Binder changes on a bacterial helix-turn-helix regulator

The target is a helix-turn-helix transcriptional regulator from bacteria, a member of a broad class of proteins that bind DNA. The sequence here may be only one domain of it. The site is a largely greasy, aromatic surface built from several helices and the loops beside them, with a few charged and polar residues around it.

Target sequence: MFFFAITELIPSHYSLSKKEFSRKEHLCWQFWELVIKHSHQHRDVAYYANSLSITPFYLSQLTKQYFNDVPKTLINRQVILKIKALLTHTTLSVNEIAIKLHFDDPSYLCRYFKRETDCSLSGYRQQYQRQ

The binder is a 94-residue minibinder, and the baseline at the outset is this design.

Starting binder sequence: MSLEELIRRYVEESLEAIKRGDEEELRRKHAEFLEKFRDVPLEEVEQILERAQQIAMQVMSPQRPLVFMYSLGEEYIKFLGARFRRAQAAGGAQ

On the target, the site includes Phe3 and Phe4 near the start of the chain, Trp29, Trp32 and Ile36 on one helix, Phe67 nearby, and a long helical stretch from Leu74 to His89. The binder meets it with its helices 3 and 4 and the loop between them. Every structure and outcome below is a model's computed view of the interface, not a laboratory measurement.

1. Q: What is the expected binding outcome of Leu42 to Phe, on binder helix 3, relative to the baseline?
A: Likely comparable, so the baseline stays. Leu42 only grazes the target's His89, and Phe42 does the same. Elsewhere, binder Glu50 picks up a contact with target Ile6. A side chain with so little contact probably has little to gain from a larger ring.

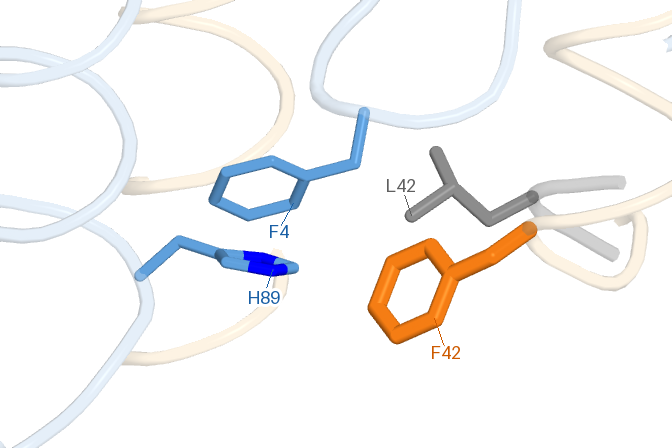
Leu42 to Phe on the binder, with target residues Phe4 and His89; old side chain gray, new one orange, target residues blue. The close-ups each come from a single predicted structure, whose polar contacts are dashed; some don't hold up in repeat predictions, and the text doesn't count them.

2. Q: Does changing Tyr76 to Arg, on binder helix 4, improve the affinity of this binder for the target?
A: No, predicted affinity drops, and the change is not kept. Tyr76 rests against the target's Phe3. The mutant's interface is not predicted with confidence, so no new contacts can be read. A plausible reason is that arginine puts a charge where an aromatic ring had met another aromatic ring.

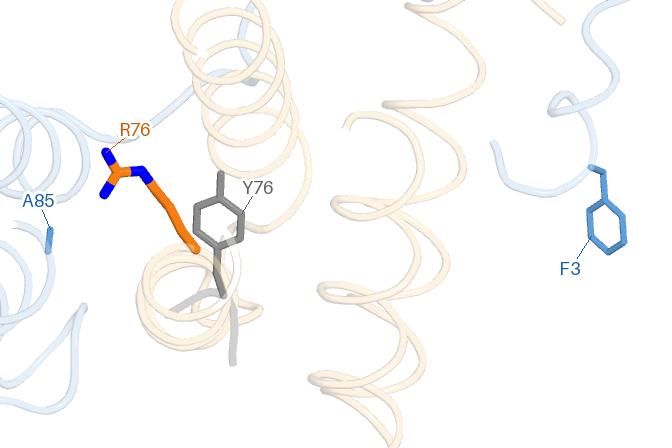
Tyr76 to Arg on the binder, with target residues Phe3 and Ala85.

3. Q: What would you expect if Pro65 to Lys and Tyr76 to Phe, both on binder helix 4, were tested together?
A: Expect weaker binding, likely; the baseline is unchanged. Pro65 lies against the target's Trp29 and Tyr76 against its Phe3, but the mutant gives no dependable placement for either replacement. Lysine's charge may suit the greasy face of Trp29 poorly. Since the changes come together, neither can be blamed alone.

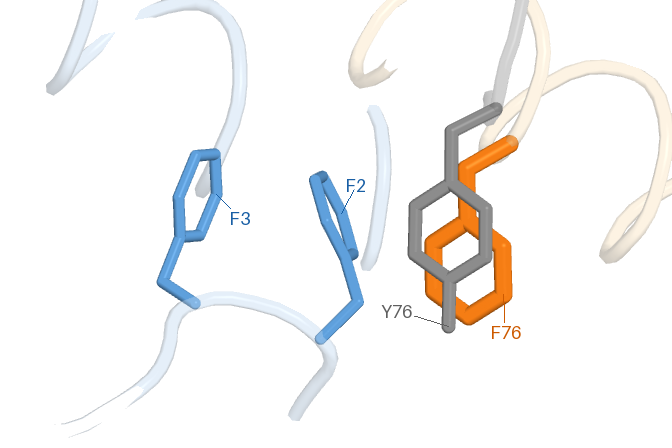
Tyr76 to Phe on the binder, with target residues Phe2 and Phe3.

4. Q: How should Ile77 to Asp plus Leu80 to Gly, on binder helix 4, compare with the baseline?
A: Likely impaired, and by a large margin, so neither change is carried forward. Ile77 touches the target's Leu81, Lys84 and Thr88, while Leu80 covers His89. The mutant's interface cannot be placed reliably. The pair swaps one greasy side chain for a charged one and removes the other, which probably costs greasy contact; their separate shares are unknown.

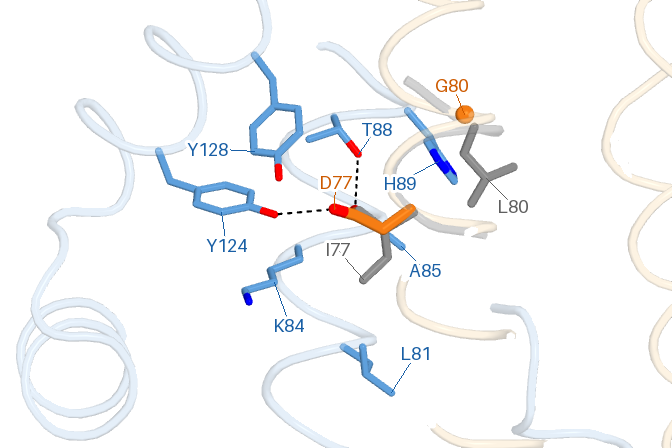
Ile77 to Asp and Leu80 to Gly on the binder, with target residues Leu81, Lys84, Ala85, Thr88, His89, Tyr124 and Tyr128.

5. Q: Would Gln58 to Glu on binder helix 3, joined with Glu74 to Val on helix 4, raise the affinity?
A: No, predicted affinity drops sharply, and the baseline stands. Gln58 lies along the target's Lys18, and Glu74 only brushes Leu81. An acid near a lysine might have been expected to help, and valine near a leucine looks harmless. The old contacts do not explain the size of the loss, and the mutant has no trustworthy pose to consult.

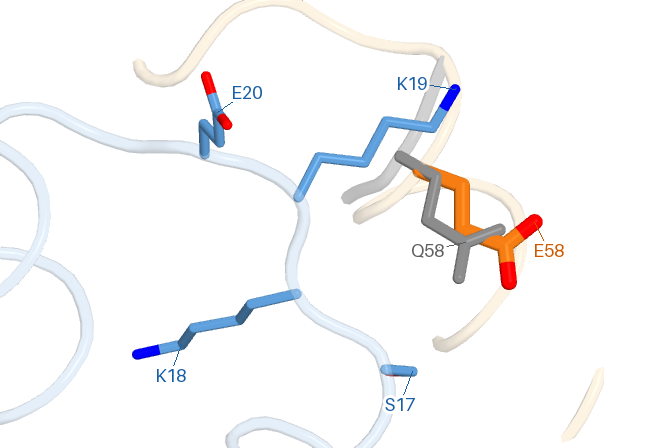
Gln58 to Glu on the binder, with target residues Ser17, Lys18, Lys19 and Glu20.

6. Q: What would you expect if Gln54 to Glu, on binder helix 3, were applied to the baseline?
A: Expect weaker binding, probably, so glutamine remains. Gln54 sits against the target's Tyr14, and the glutamate version yields no settled interface. The two side chains are nearly the same size, so the added negative charge is the likelier problem.

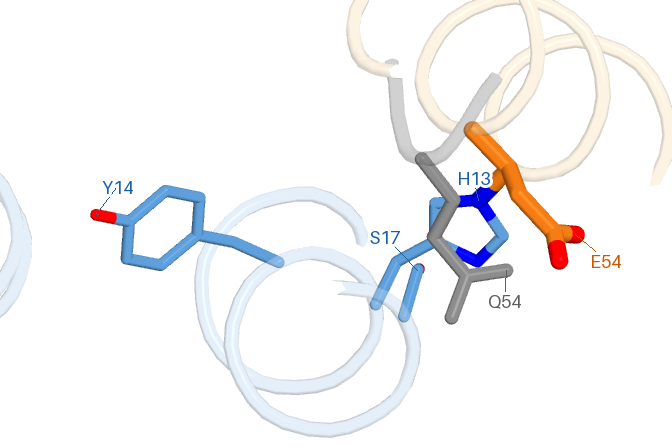
Gln54 to Glu on the binder, with target residues His13, Tyr14 and Ser17.

7. Q: What is the expected outcome of Gln63 to Pro, in the binder's loop, together with Met69 to Tyr on helix 4?
A: Likely improved, by a large margin, and this mutant becomes the new baseline. Met69 touched the target's Trp29 and Trp32. Tyr69 reaches Phe4, Trp32, Ile36, Gln78 and Leu81, and hydrogen-bonds to Gln78. Residue 63 moves from Asn68 to Phe67. The whole pose shifts, and binder Tyr70 gives up contacts with Trp32 and Leu74. Tyrosine's ring and hydroxyl plausibly suit this mixed pocket, but the pair shares the credit.

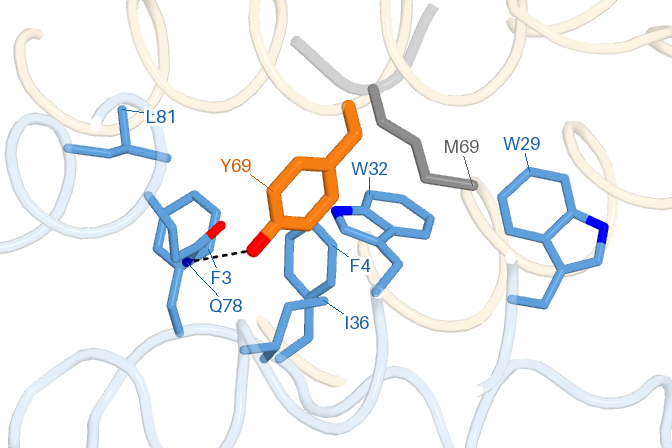
Met69 to Tyr on the binder, with target residues Phe3, Phe4, Trp29, Trp32, Ile36, Gln78 and Leu81.

8. Q: Do Leu49 to Val and Glu50 to His, neighbors on binder helix 3, improve affinity over the new baseline?
A: No, predicted affinity drops, and both changes are set aside. Leu49 rests on the target's Phe4; Val49 holds no steady contact. Glu50 hydrogen-bonds to the backbone of Ala5, whereas His50 merely skims Glu8 and Leu9. Valine's smaller side chain may simply cover less, though the two effects cannot be separated.

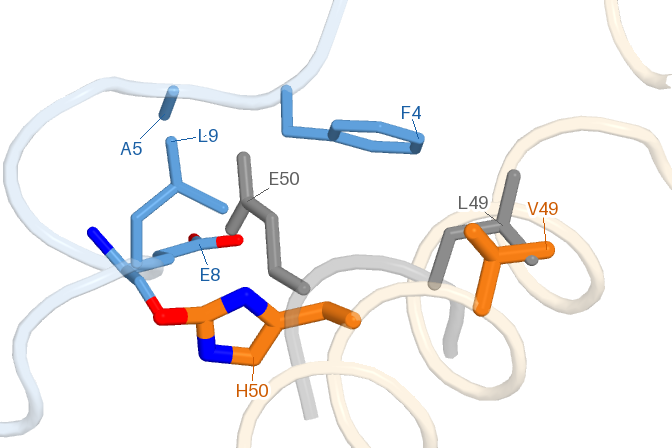
Leu49 to Val and Glu50 to His on the binder, with target residues Phe4, Ala5, Glu8 and Leu9.

9. Q: What would you expect if Tyr70 to Ile and Arg85 to Met, both on binder helix 4, were made together?
A: Expect much weaker binding, likely; the baseline holds. Tyr70 hydrogen-bonds to the target's Trp32 and Gln78 and lies over Arg77, Gln78 and Leu81. Arg85 rests on Tyr128 and Gln129. No confident replacement contacts appear. Isoleucine cannot make tyrosine's side-chain hydrogen bonds, which may be part of the loss, but the share due to residue 85 is unknown.

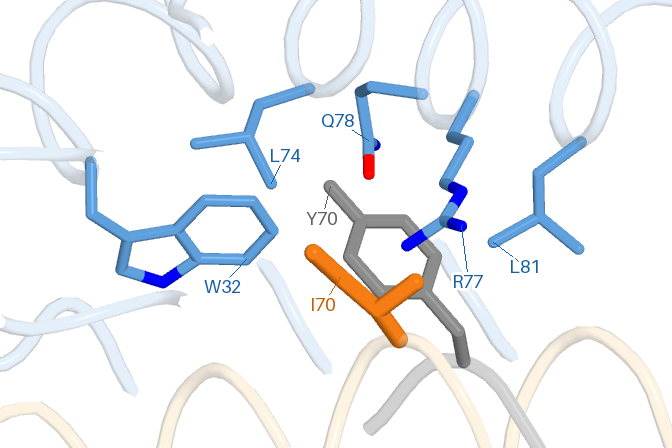
Tyr70 to Ile on the binder, with target residues Trp32, Leu74, Arg77, Gln78 and Leu81.

10. Q: How would Leu66 to Ile, on binder helix 4, be expected to rank against the baseline?
A: Likely comparable, so leucine is retained. Leu66 touches the target's Trp29, Trp32 and Phe67; Ile66 keeps all three and adds Leu74. Nearby, Tyr69 loses Phe4 and Arg85 loses Tyr128, while Tyr70 gains Trp32. The two side chains match in size and greasiness, which probably explains the tolerance.

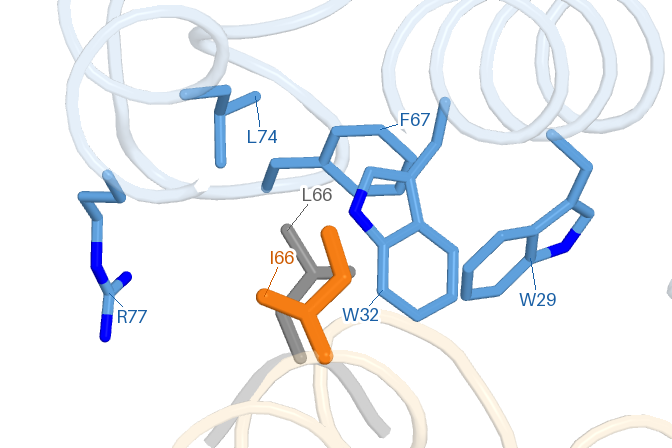
Leu66 to Ile on the binder, with target residues Trp29, Trp32, Phe67, Leu74 and Arg77.

11. Q: Can Glu74 to Val with Ile77 to Met, on binder helix 4, strengthen the predicted affinity?
A: No, predicted affinity drops a great deal, and the baseline is untouched. Glu74 now forms a salt bridge with the target's Lys84, and Ile77 covers Leu81, Lys84, Ala85 and Thr88. The mutant's pose is too uncertain to show what replaces them. Valine has no charge to pair with Lys84, a likely cost, though methionine's part remains unresolved.

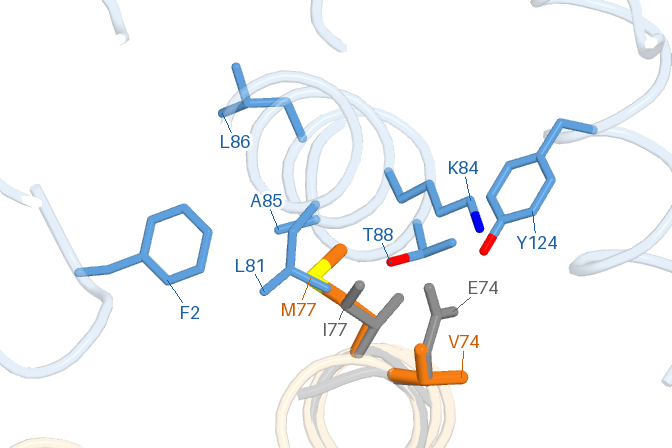
Glu74 to Val and Ile77 to Met on the binder, laid onto the earlier design's pose, with target residues Phe2, Leu81, Lys84, Ala85, Leu86, Thr88 and Tyr124.

12. Q: What would you expect if Tyr69 alone were changed to Leu, on binder helix 4?
A: Expect far weaker binding, probably, so Tyr69 stays. Tyr69 touches the target's Phe4, Trp32, Ile36, Gln78 and Leu81 and hydrogen-bonds to Gln78. Leu69 retains only Trp32. Leucine has neither the aromatic ring nor the hydroxyl, and that likely accounts for much of the loss. Since this is a single change, it shows how strongly the baseline's prediction depends on Tyr69.

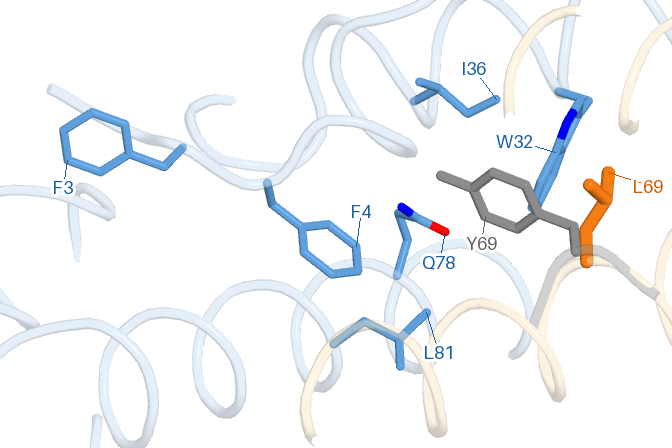
Tyr69 to Leu on the binder, with target residues Phe3, Phe4, Trp32, Ile36, Gln78 and Leu81.

13. Q: What is the expected outcome of Pro65 to His and Leu66 to Val, side by side on binder helix 4?
A: Likely impaired, and neither is adopted. Pro65 lies on the target's Trp29; His65 keeps that contact and adds Trp32, including a hydrogen bond. Val66 keeps Trp32 and Phe67 but loses Trp29. The smaller valine may leave the tryptophans less well covered, and the extra hydrogen bond does not make up the difference. The pair leaves the cause open.

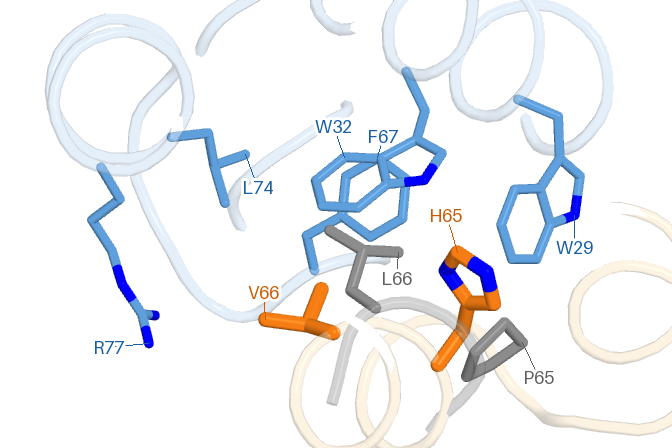
Pro65 to His and Leu66 to Val on the binder, with target residues Trp29, Trp32, Phe67, Leu74 and Arg77.

14. Q: Does Gly73 to Ser, on binder helix 4, improve the affinity for the target?
A: Yes, predicted affinity improves, and the serine mutant is the new baseline. Gly73 hardly meets the target's Leu81, while Ser73 rests against it. Around it, Leu49 gains Phe3, Gln53 gains Phe2, and Tyr69 gains a hydrogen bond to the backbone of Phe2, though it loses Phe4. Serine's small side chain probably adds contact without needing much room.

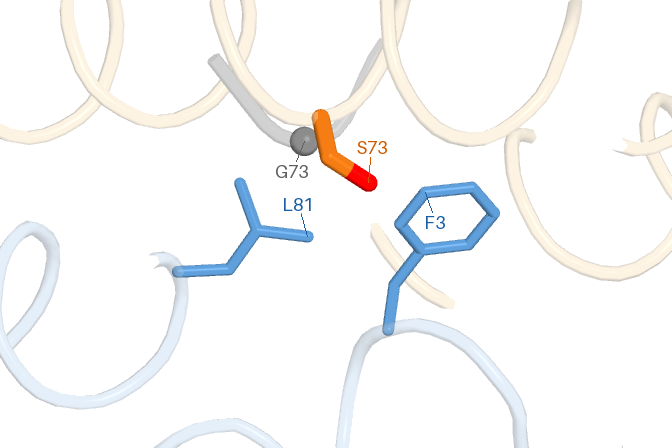
Gly73 to Ser on the binder, with target residues Phe3 and Leu81.

15. Q: What would you expect if Tyr76 to Trp, on binder helix 4, were tried on this baseline?
A: Expect weaker binding, likely, so tyrosine stays. Both Tyr76 and Trp76 make only light contact with the target's Phe3. The visible losses lie elsewhere: Leu49 leaves Phe3, Gln53 leaves Phe2, and Tyr69 loses its hydrogen bond to the Phe2 backbone. Tryptophan's extra bulk may disturb these neighbors.

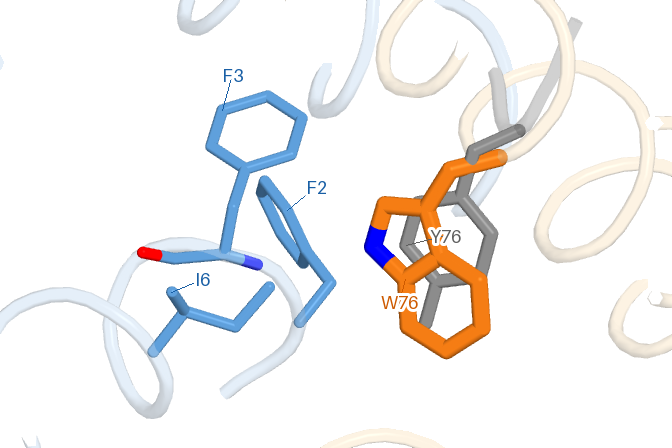
Tyr76 to Trp on the binder, with target residues Phe2, Phe3 and Ile6.

16. Q: How should Gln53 to His, on binder helix 3, plus Tyr69 to His, on helix 4, compare with the baseline?
A: Likely impaired, by a large margin, and the baseline is kept. Gln53 touches the target's Phe2; His53 turns to Ile6 and Trp32. His69 keeps Phe2, Trp32 and the Gln78 hydrogen bond, but loses Phe3 and the hydrogen bond to the Phe2 backbone. Histidine's smaller, more polar ring may fill this greasy pocket less well, though both changes could contribute.

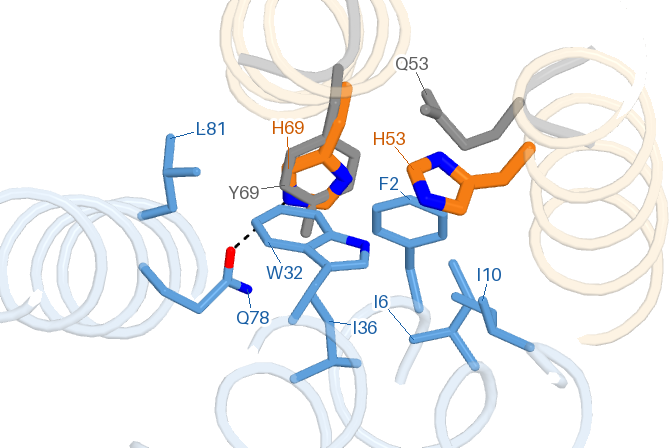
Gln53 to His and Tyr69 to His on the binder, with target residues Phe2, Ile6, Ile10, Trp32, Ile36, Gln78 and Leu81.

The overall best is the serine mutant from the fourteenth trial. It carries Gln63 to Pro, Met69 to Tyr and Gly73 to Ser, and is predicted to bind far better than the starting design.

Final binder sequence: MSLEELIRRYVEESLEAIKRGDEEELRRKHAEFLEKFRDVPLEEVEQILERAQQIAMQVMSPPRPLVFYYSLSEEYIKFLGARFRRAQAAGGAQ

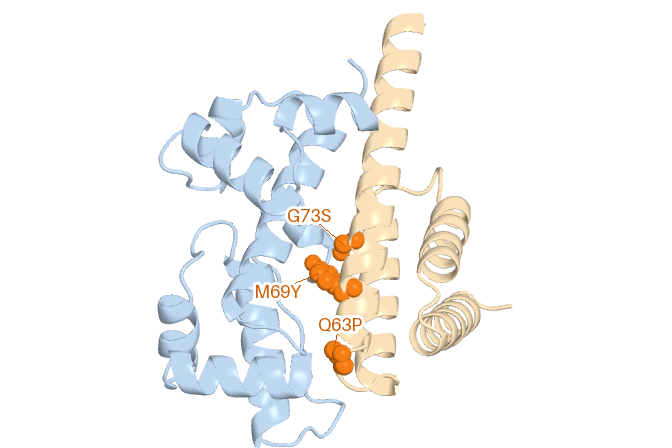
The whole final complex, target pale blue and binder pale orange, with the side chains that differ from the start as orange spheres.

What does this target want from a binder? The predictions favor a tyrosine at binder position 69, where an aromatic ring meets the target's Phe2, Phe3 and Trp32 and a polar group can bond to Gln78. Leucine there fares far worse on its own, and histidine does so in a pair. Position 66 wants a greasy side chain over Trp29, Trp32 and Phe67: leucine and isoleucine rank alike, while valine is tested only beside a changed Pro65. Proline at 65 is the safer choice, since both mutants that replace it rank worse, each with a second change.

Along the target's Leu81 to His89 stretch, the predictions favor keeping Ile77 and Leu80 greasy, Glu74 acidic opposite Lys84, and serine at 73 against Leu81. The evidence for 74, 77 and 80 comes only from paired changes, as it does for Tyr70. Tyr76 is best left alone: arginine and tryptophan each rank worse singly, and phenylalanine does so in a pair. Gln54 should stay neutral beside Tyr14. Position 42, at the edge, tolerates a larger ring without benefit. Pro63 belongs to the best design, but its own contribution is never isolated. Above all, avoid putting charge where a greasy or aromatic side chain covers the site, or trimming the side chains that fill it.